The target is the exodeoxyribonuclease 7 small subunit.

Target sequence: MTSRTDETANATALGYEQARDELIEVVRRLEAGGTTLEESLALWERGEELAKVCRTWLEGARKRLDAALAEEENAGDDSE

Starting minibinder: SAEKEVLIKVLKIIESILSEIADEIADIAEKLKKVGDNEEAMELKDVLEEDAKIFGKVAEKLEKKLEKLLDEEEEDED

This is the structural model for those sequences.
Amino acid sequence: MTSRTDETANATALGYEQARDELIEVVRRLEAGGTTLEESLALWERGEELAKVCRTWLEGARKRLDAALAEEENAGDDSE
Amino acid sequence: SAEKEVLIKVLKIIESILSEIADEIADIAEKLKKVGDNEEAMELKDVLEEDAKIFGKVAEKLEKKLEKLLDEEEEDED
Repeated sequence: MTSRTDETANATALGYEQARDELIEVVRRLEAGGTTLEESLALWERGEELAKVCRTWLEGARKRLDAALAEEENAGDDSE
Repeated sequence: SAEKEVLIKVLKIIESILSEIADEIADIAEKLKKVGDNEEAMELKDVLEEDAKIFGKVAEKLEKKLEKLLDEEEEDED
């Protein structure tokens, strides 16, 4: 399994908002009940994929924010 | 039943995922507050705070549903 790097690229293409909405829908289907064993397992696999999309987007946002915060700290290290 | 056991395991996994995502979103929203005078950051913070609430509420609902499923298994057999 060699999906560490490729996963990140594909996850970004899917889009955070779409992944968020679909993950919530996965939950709604599981809560409603009436899913077969196969459907429950498929929803679980899809939920994990969607979570990876959300996590990848969040990591990117975190990196940009960390860079911005580091610039502000660098400007006023000892000024109080 | 086997179907119920699988559902319970799936719900536990999904609840954990939602809770982790909610925590990550809240952390980013907190950092956005520190950036301050950025209108774009303030708008993103508002969106993320709403998303964190949604994920958190859904995770709580799943936890309560799990508790009810376990209680039903024990509560009324008769």

Every structure and outcome here is computed, so each verdict reflects a predicted interface and not a measured affinity.

Q: The parent sequence is the best design so far, initially the starting minibinder. What does E24G + F55P, one edit in each binder helix, do to it?

A: Predicted affinity falls sharply, and the edits are dropped. Binder Glu24 only grazes the target, while Phe55 rests against target Arg20. The variant cannot be placed reliably, so its contacts are unknown. Glycine and proline both tend to destabilize helices, which may explain the loss.

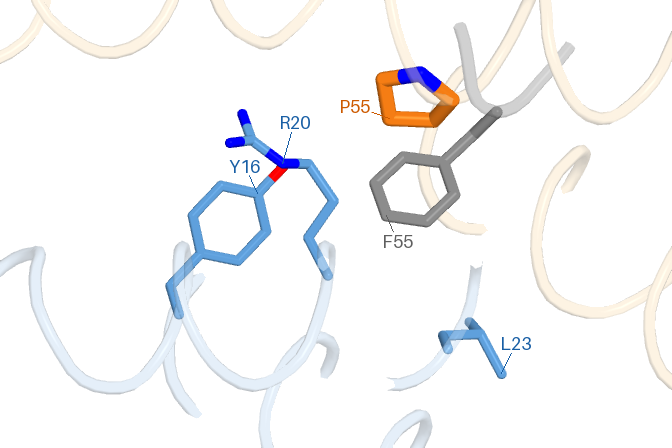
F55P near target Tyr16, Arg20 and Leu23, with the old side chain gray, the new one orange and target residues blue. Here and below, any dashes link polar atoms that lie close in one sampled model; the text counts only contacts that most of the models share.

Q: How does D51W, in the binder's second helix, fare?

A: Predicted affinity falls, and the parent sequence stays. Binder Asp51 hydrogen-bonds to target Tyr16 and forms a salt bridge with Arg20. Tryptophan lies against Tyr16, Glu17 and Arg20 but makes neither bond. Added surface apparently cannot replace a well-placed carboxylate.

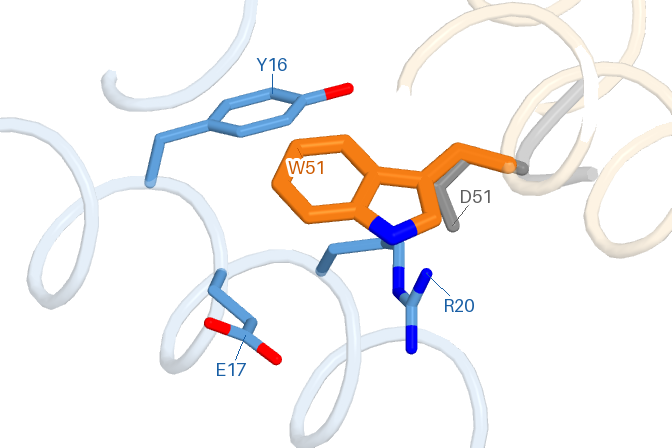
D51W beside target Tyr16, Glu17 and Arg20.

Q: What follows from L18Y + F55Y, which puts a tyrosine in each helix?

A: A large fall in predicted affinity rules the pair out. In the parent sequence, Leu18 sits against target Leu23 and Val27, and Phe55 against Arg20. No trustworthy complex emerges for the variant. Extra bulk or a buried hydroxyl may fit poorly here, but neither edit is tested alone.

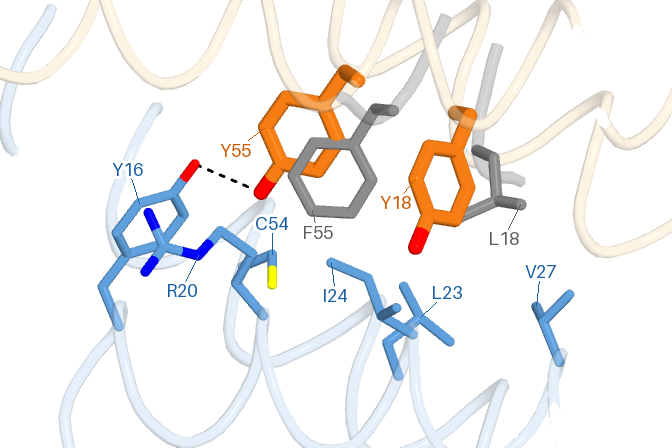
L18Y + F55Y with target Tyr16, Arg20, Leu23, Ile24, Val27 and Cys54.

Q: I21M + I28L + L62M exchanges hydrophobic side chains in both helices. What is the result?

A: Predicted affinity falls, so nothing is kept. Binder Met21 reaches beyond target Ala51 to Leu23, Cys54 and Arg55. Binder Leu28 trades target Leu58 for Ala61, and Met62 keeps target Val27 but loses Glu31. Binder Lys31 also leaves target Leu69. Shape seems to matter even among nonpolar residues, though the responsible edit is unclear.

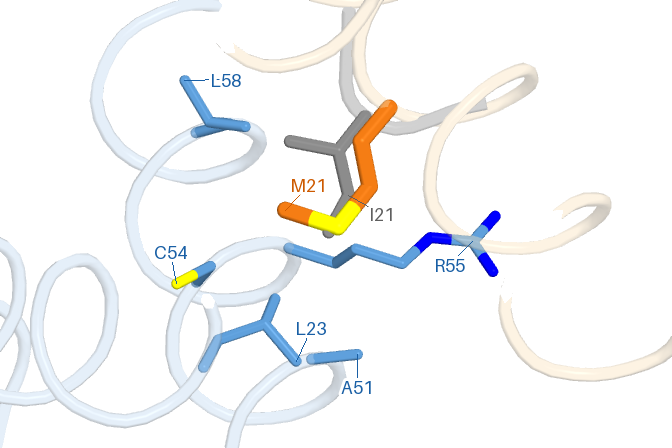
I21M among target Leu23, Ala51, Cys54, Arg55 and Leu58.

Q: What does V10I, in the first helix, do?

A: Predicted affinity rises, and this variant becomes the parent sequence. Binder Val10 touches target Leu30 and Trp44; isoleucine keeps both and also reaches Ser40 and Leu41. Its extra carbon probably fills spare room in a largely hydrophobic pocket. Elsewhere, binder Ile14 meets target Trp44, while binder Ile21 and Glu24 engage target Arg55, the latter through a salt bridge.

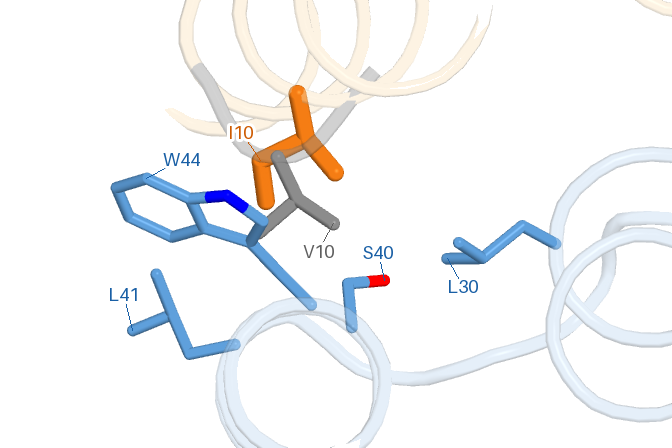
V10I with target Leu30, Ser40, Leu41 and Trp44.

Q: How does K31N + L48W, with an edit in each helix, compare?

A: Predicted affinity falls steeply, and both edits are discarded. Binder Lys31 forms a salt bridge with target Asp66, though it lies near the like-charged Arg62. Asparagine touches Leu65 and Leu69 without that bridge. At binder position 48, leucine's contact with target Trp57 gives way to tryptophan against Leu58 and Ala61, and binder Phe55 loses target Leu23. The larger ring may disturb the fit, but the two effects cannot be separated.

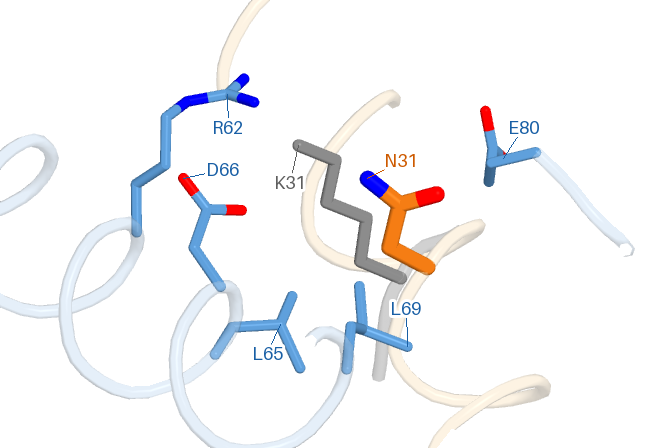
K31N with target Arg62, Leu65, Asp66 and Leu69.

Q: What happens with D27W in the first helix?

A: Predicted affinity falls a long way, and Asp27 stays. This binder aspartate has only a glancing contact with target Arg62, whereas tryptophan lies against it. Binder Phe55 meanwhile loses target Leu23. Removing a negative charge near arginine may cost something, but the contacts do not fully explain so large a change.

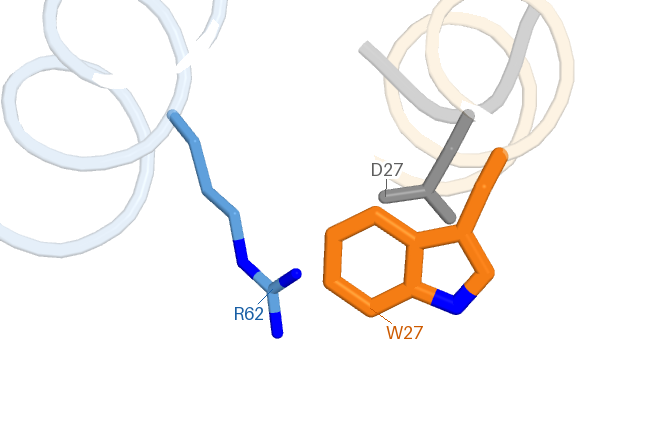
D27W next to target Arg62.

Q: L7K + V35L alters both ends of the first helix. How does it fare?

A: Predicted affinity rises, and both edits enter the parent sequence. Binder Leu7 hardly reaches target Leu30 and Ser40, but lysine hydrogen-bonds to the backbone of Thr35, in a target loop. Binder Leu35 keeps valine's contact with target Leu69 and adds Leu65. Either the new bond or the longer hydrophobic side chain could account for the gain.

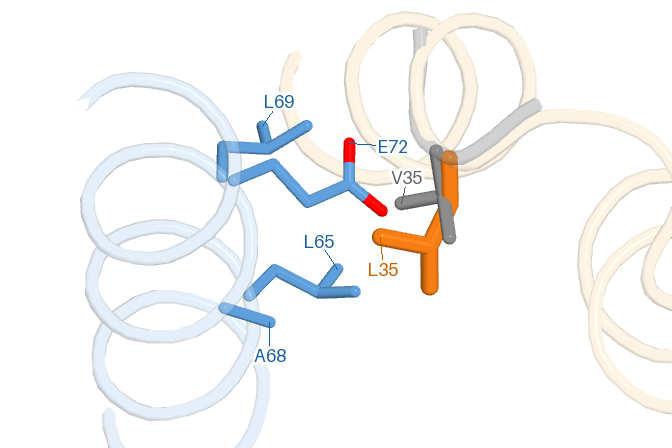
V35L with target Leu65, Ala68, Leu69 and Glu72.

Q: What is the effect of I13S, in the first helix?

A: Predicted affinity holds about level, and the edit is not adopted. Binder Ile13 leans on target Trp44, while serine hydrogen-bonds to it. A polar contact can apparently stand in for a nonpolar one here.

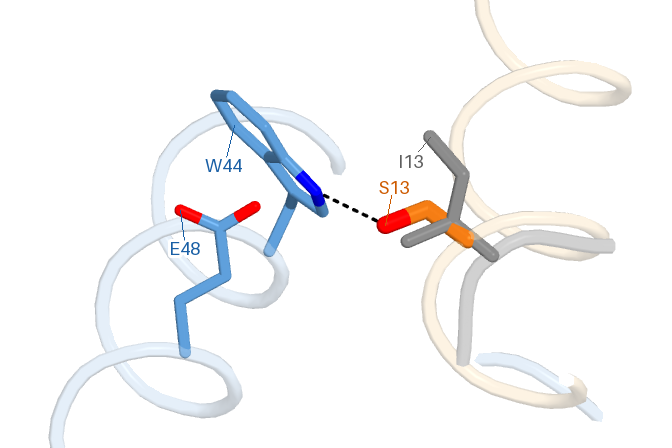
I13S near target Trp44 and Glu48.

Q: What does K61G do in the second helix?

A: Predicted affinity is essentially unchanged, so the parent sequence stands. Lysine and glycine alike only brush target Glu31. The binder's lysine probably contributes little, despite the opposite charge nearby.

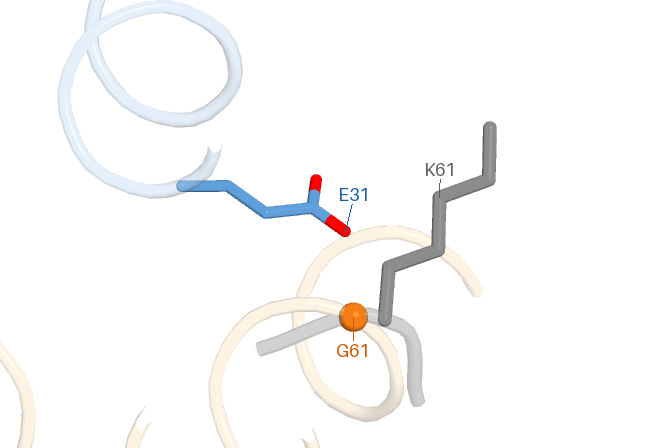
K61G near target Glu31.

Q: How does E3K + L48E, again spanning both helices, turn out?

A: Predicted affinity falls heavily, and neither edit survives. Binder position 3 touches target Leu37 as either glutamate or lysine. Binder Leu48, which rests on target Tyr16 in the current parent sequence, becomes a glutamate that scarcely meets Tyr16, Trp57 or Leu58. A charge among these aromatic and nonpolar residues is the likelier cause, though it is not isolated.

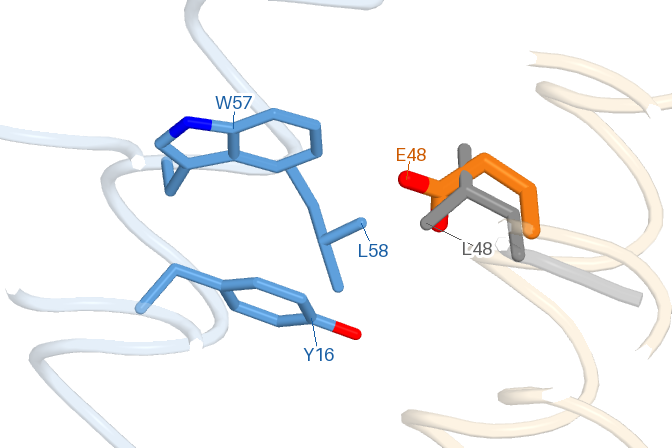
L48E with target Tyr16, Trp57 and Leu58.

Q: What comes of D51K in the second helix?

A: The fall in predicted affinity is large, and Asp51 is retained. No dependable binding arrangement is found. Lysine would put a positive charge where the binder's aspartate pairs with target Arg20 and hydrogen-bonds to Tyr16. Together with D51W, this suggests that the site needs the acid.

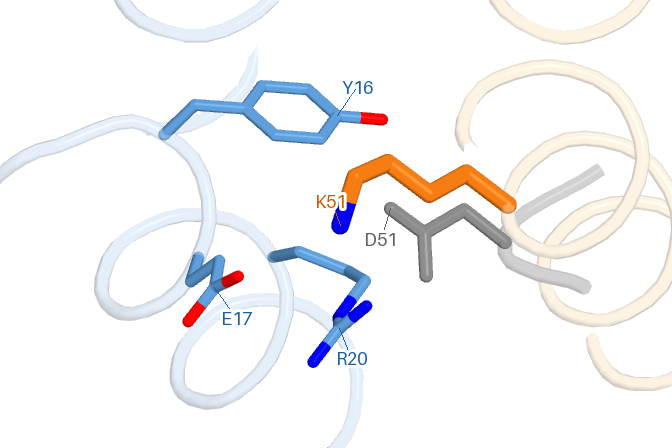
D51K with target Tyr16, Glu17 and Arg20.

Q: L32E + F55Q introduces a polar residue into each helix. What follows?

A: Predicted affinity falls markedly, leaving the parent sequence in place. Binder Leu32 sits against target Leu65, and Phe55 against target Arg20 and Leu23; their replacements make only faint contact. Binder Ile21 and Glu24 also lose target Arg55, and binder Leu62 loses target Val27. Lost hydrophobic coverage at one or both edited sites is a plausible cause.

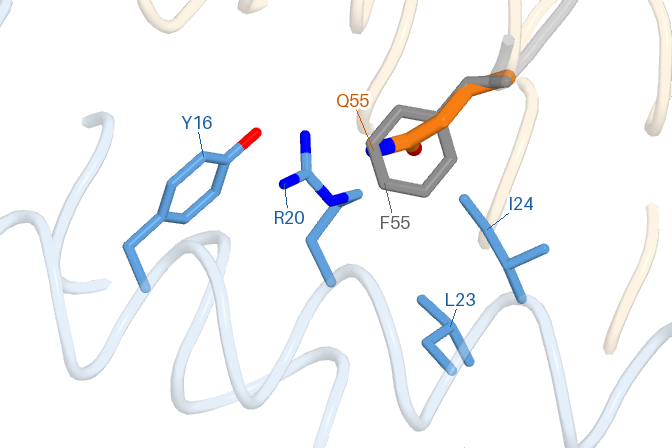
F55Q with target Tyr16, Arg20, Leu23 and Ile24.

Q: Where does K7T + I14W + L44I, mostly in the first helix, leave the design?

A: Predicted affinity falls, and the set is rejected. Binder Ile14 touches target Trp44, while tryptophan also spreads over Leu23, Val27, Gly47, Glu48 and Ala51. However, binder Thr7 lacks lysine's bond to target Thr35, and Ile44 loses leucine's faint contact with target Trp57. Binder Glu3 and Val6 leave target Leu37, and Ile10 leaves Ser40. Gains around the ring seem to be outweighed by loosening at the start of the helix.

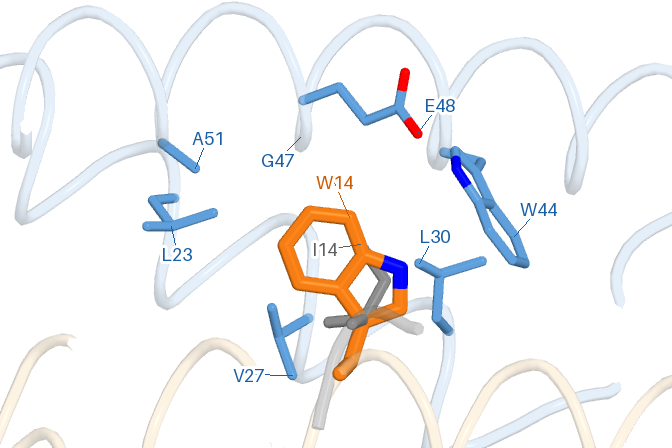
I14W among target Leu23, Val27, Trp44, Gly47, Glu48 and Ala51.

Q: What does V58Q do in the second helix?

A: Predicted affinity hardly moves, and the parent sequence keeps valine. Glutamine preserves the contact with target Val27 and adds Ile24, but binder Ile14 loses target Trp44 and binder Leu48 loses target Tyr16. The gain and losses may cancel.

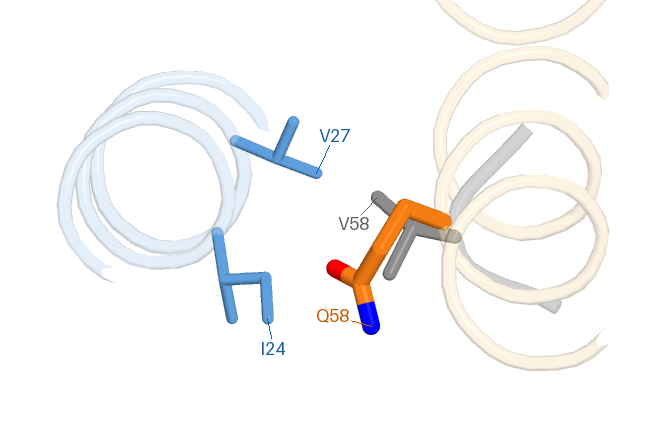
V58Q beside target Ile24 and Val27.

Q: How does the first helix respond to I10T + I21V + L32K?

A: Predicted affinity falls substantially, so these edits are set aside. Binder Thr10 keeps target Trp44 but loses Leu30, Ser40 and Leu41. Binder Val21 gives up isoleucine's close contact with target Ala51 and Arg55, and Lys32 only skims target Leu65, where leucine sits snugly. Each edit shrinks a hydrophobic side chain or makes it polar, so all may contribute.

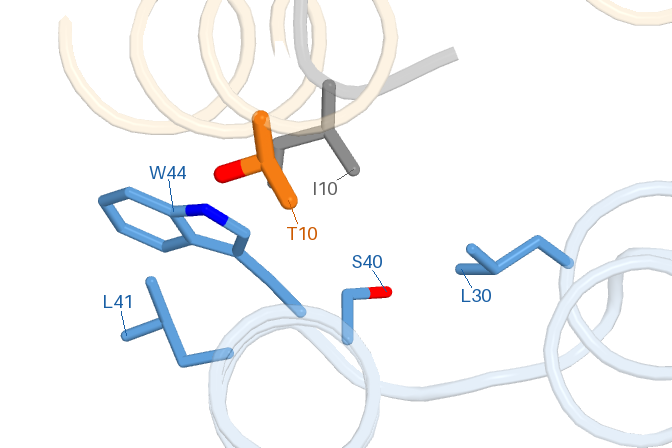
I10T with target Leu30, Ser40, Leu41 and Trp44.

Q: What is the outcome of I13R + K31Y + L44I, which involves both helices?

A: Predicted affinity stays much the same, and none is carried forward. Binder Arg13 exchanges isoleucine's contact with target Trp44 for a salt bridge to Glu48. Binder Tyr31 covers target Arg62, Leu65, Asp66 and Leu69 as lysine does, without the bridge to Asp66. Binder Ile44 moves from target Trp57 to Ala61, Arg64 and Leu65. The Asp66 bridge thus seems dispensable, at least when other contacts are gained.

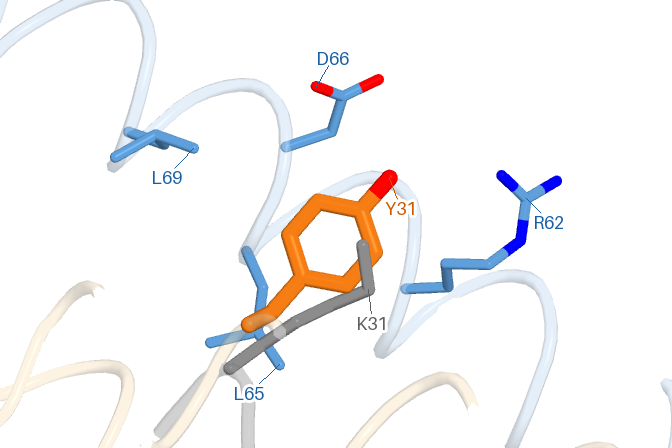
K31Y with target Arg62, Leu65, Asp66 and Leu69.

Q: How does I13S + E24Q + I28V, all in the first helix, compare?

A: There is no clear change in predicted affinity, and the parent sequence remains. Binder Ser13 again hydrogen-bonds to target Trp44. Binder Gln24 gives up glutamate's salt bridge with target Arg55 but lies against Arg55 and Leu58. Binder Val28 touches target Leu58 and Arg62, as isoleucine does. These modest substitutions appear to preserve enough contact.

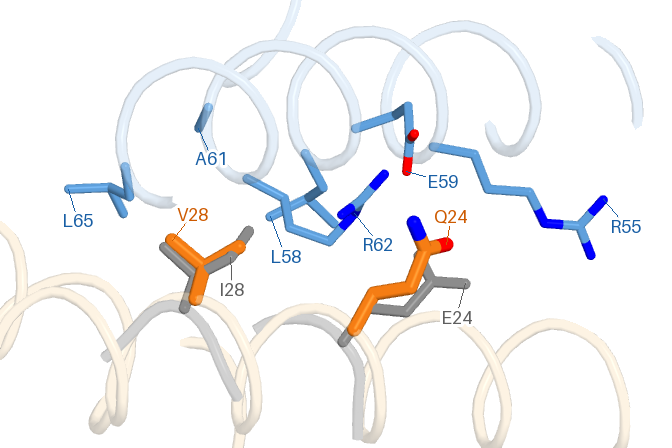
I28V + E24Q with target Arg55, Leu58, Ala61, Arg62 and Leu65.

Q: What does I14M + E20L + V58Q, spread over both helices, do?

A: Predicted affinity rises, and the variant becomes the parent sequence. Binder Met14 contacts target Gly47, whereas isoleucine touches Trp44. Binder Leu20 replaces glutamate's salt bridge to target Arg55 with nonpolar contact, and Gln58 meets target Ile24 in place of Val27. Binder Leu48 gains target Trp57, and Phe55 gains Ile24. Since V58Q alone is neutral, the gain probably involves I14M, E20L or the combination. Flexible methionine may suit the space left by the target's glycine.

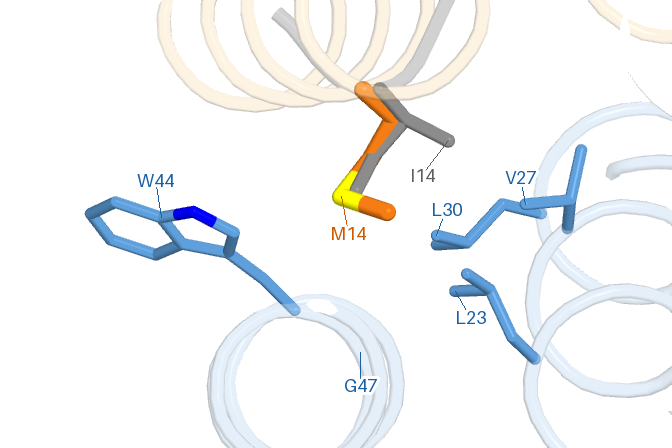
I14M with target Leu23, Val27, Leu30, Trp44 and Gly47.

This design is the overall best, with predicted affinity far above that of the start and a confidently modelled interface. It carries L7K + V10I + I14M + E20L + V35L + V58Q.

Final sequence: SAEKEVKIKILKIMESILSLIADEIADIAEKLKKLGDNEEAMELKDVLEEDAKIFGKQAEKLEKKLEKLLDEEEEDED

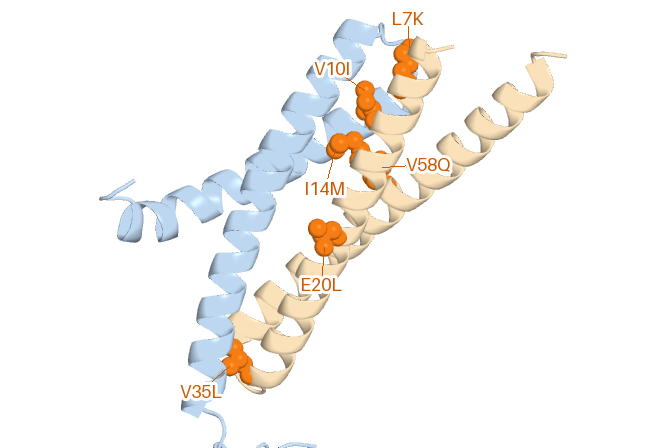
The whole final complex, with the target pale blue, the binder pale orange and side chains that differ from the start as orange spheres.

The predictions favor a hydrophobic stripe along the binder's first helix. Isoleucine at position 10, among target Leu30, Ser40, Leu41 and Trp44, is the only gain traced to a single edit. The stripe continues with Met14 at target Gly47, Leu18 at Leu23 and Val27, Ile21 at Ala51 and Arg55, Ile25 and Ile28 at Leu58, and Leu32 and Leu35 at Leu65 and Leu69 respectively. On the second helix, the favored design keeps Leu48 against target Trp57, Phe55 against Arg20, Leu23 and Ile24, and Leu62 against Val27.

Among polar residues, the predictions most clearly favor binder Asp51, bonded to target Tyr16 and Arg20. They also support keeping Asp27, which bridges to target Arg62 in the final complex, and less directly Lys7, which reaches the backbone of target Thr35. Binder positions 13, 58 and 61 tolerate change, as do 24 and 31 in some combinations.

The predictions argue against tryptophan at binder positions 27 and 51, and against a positive charge at 51. On the weaker evidence of combined edits, they also disfavor polar or charged residues at 10, 32, 48 and 55, bulkier rings at 14, 18 and 48, and proline within a helix. Matching shape and charge appears to serve this target better than simply adding contacts.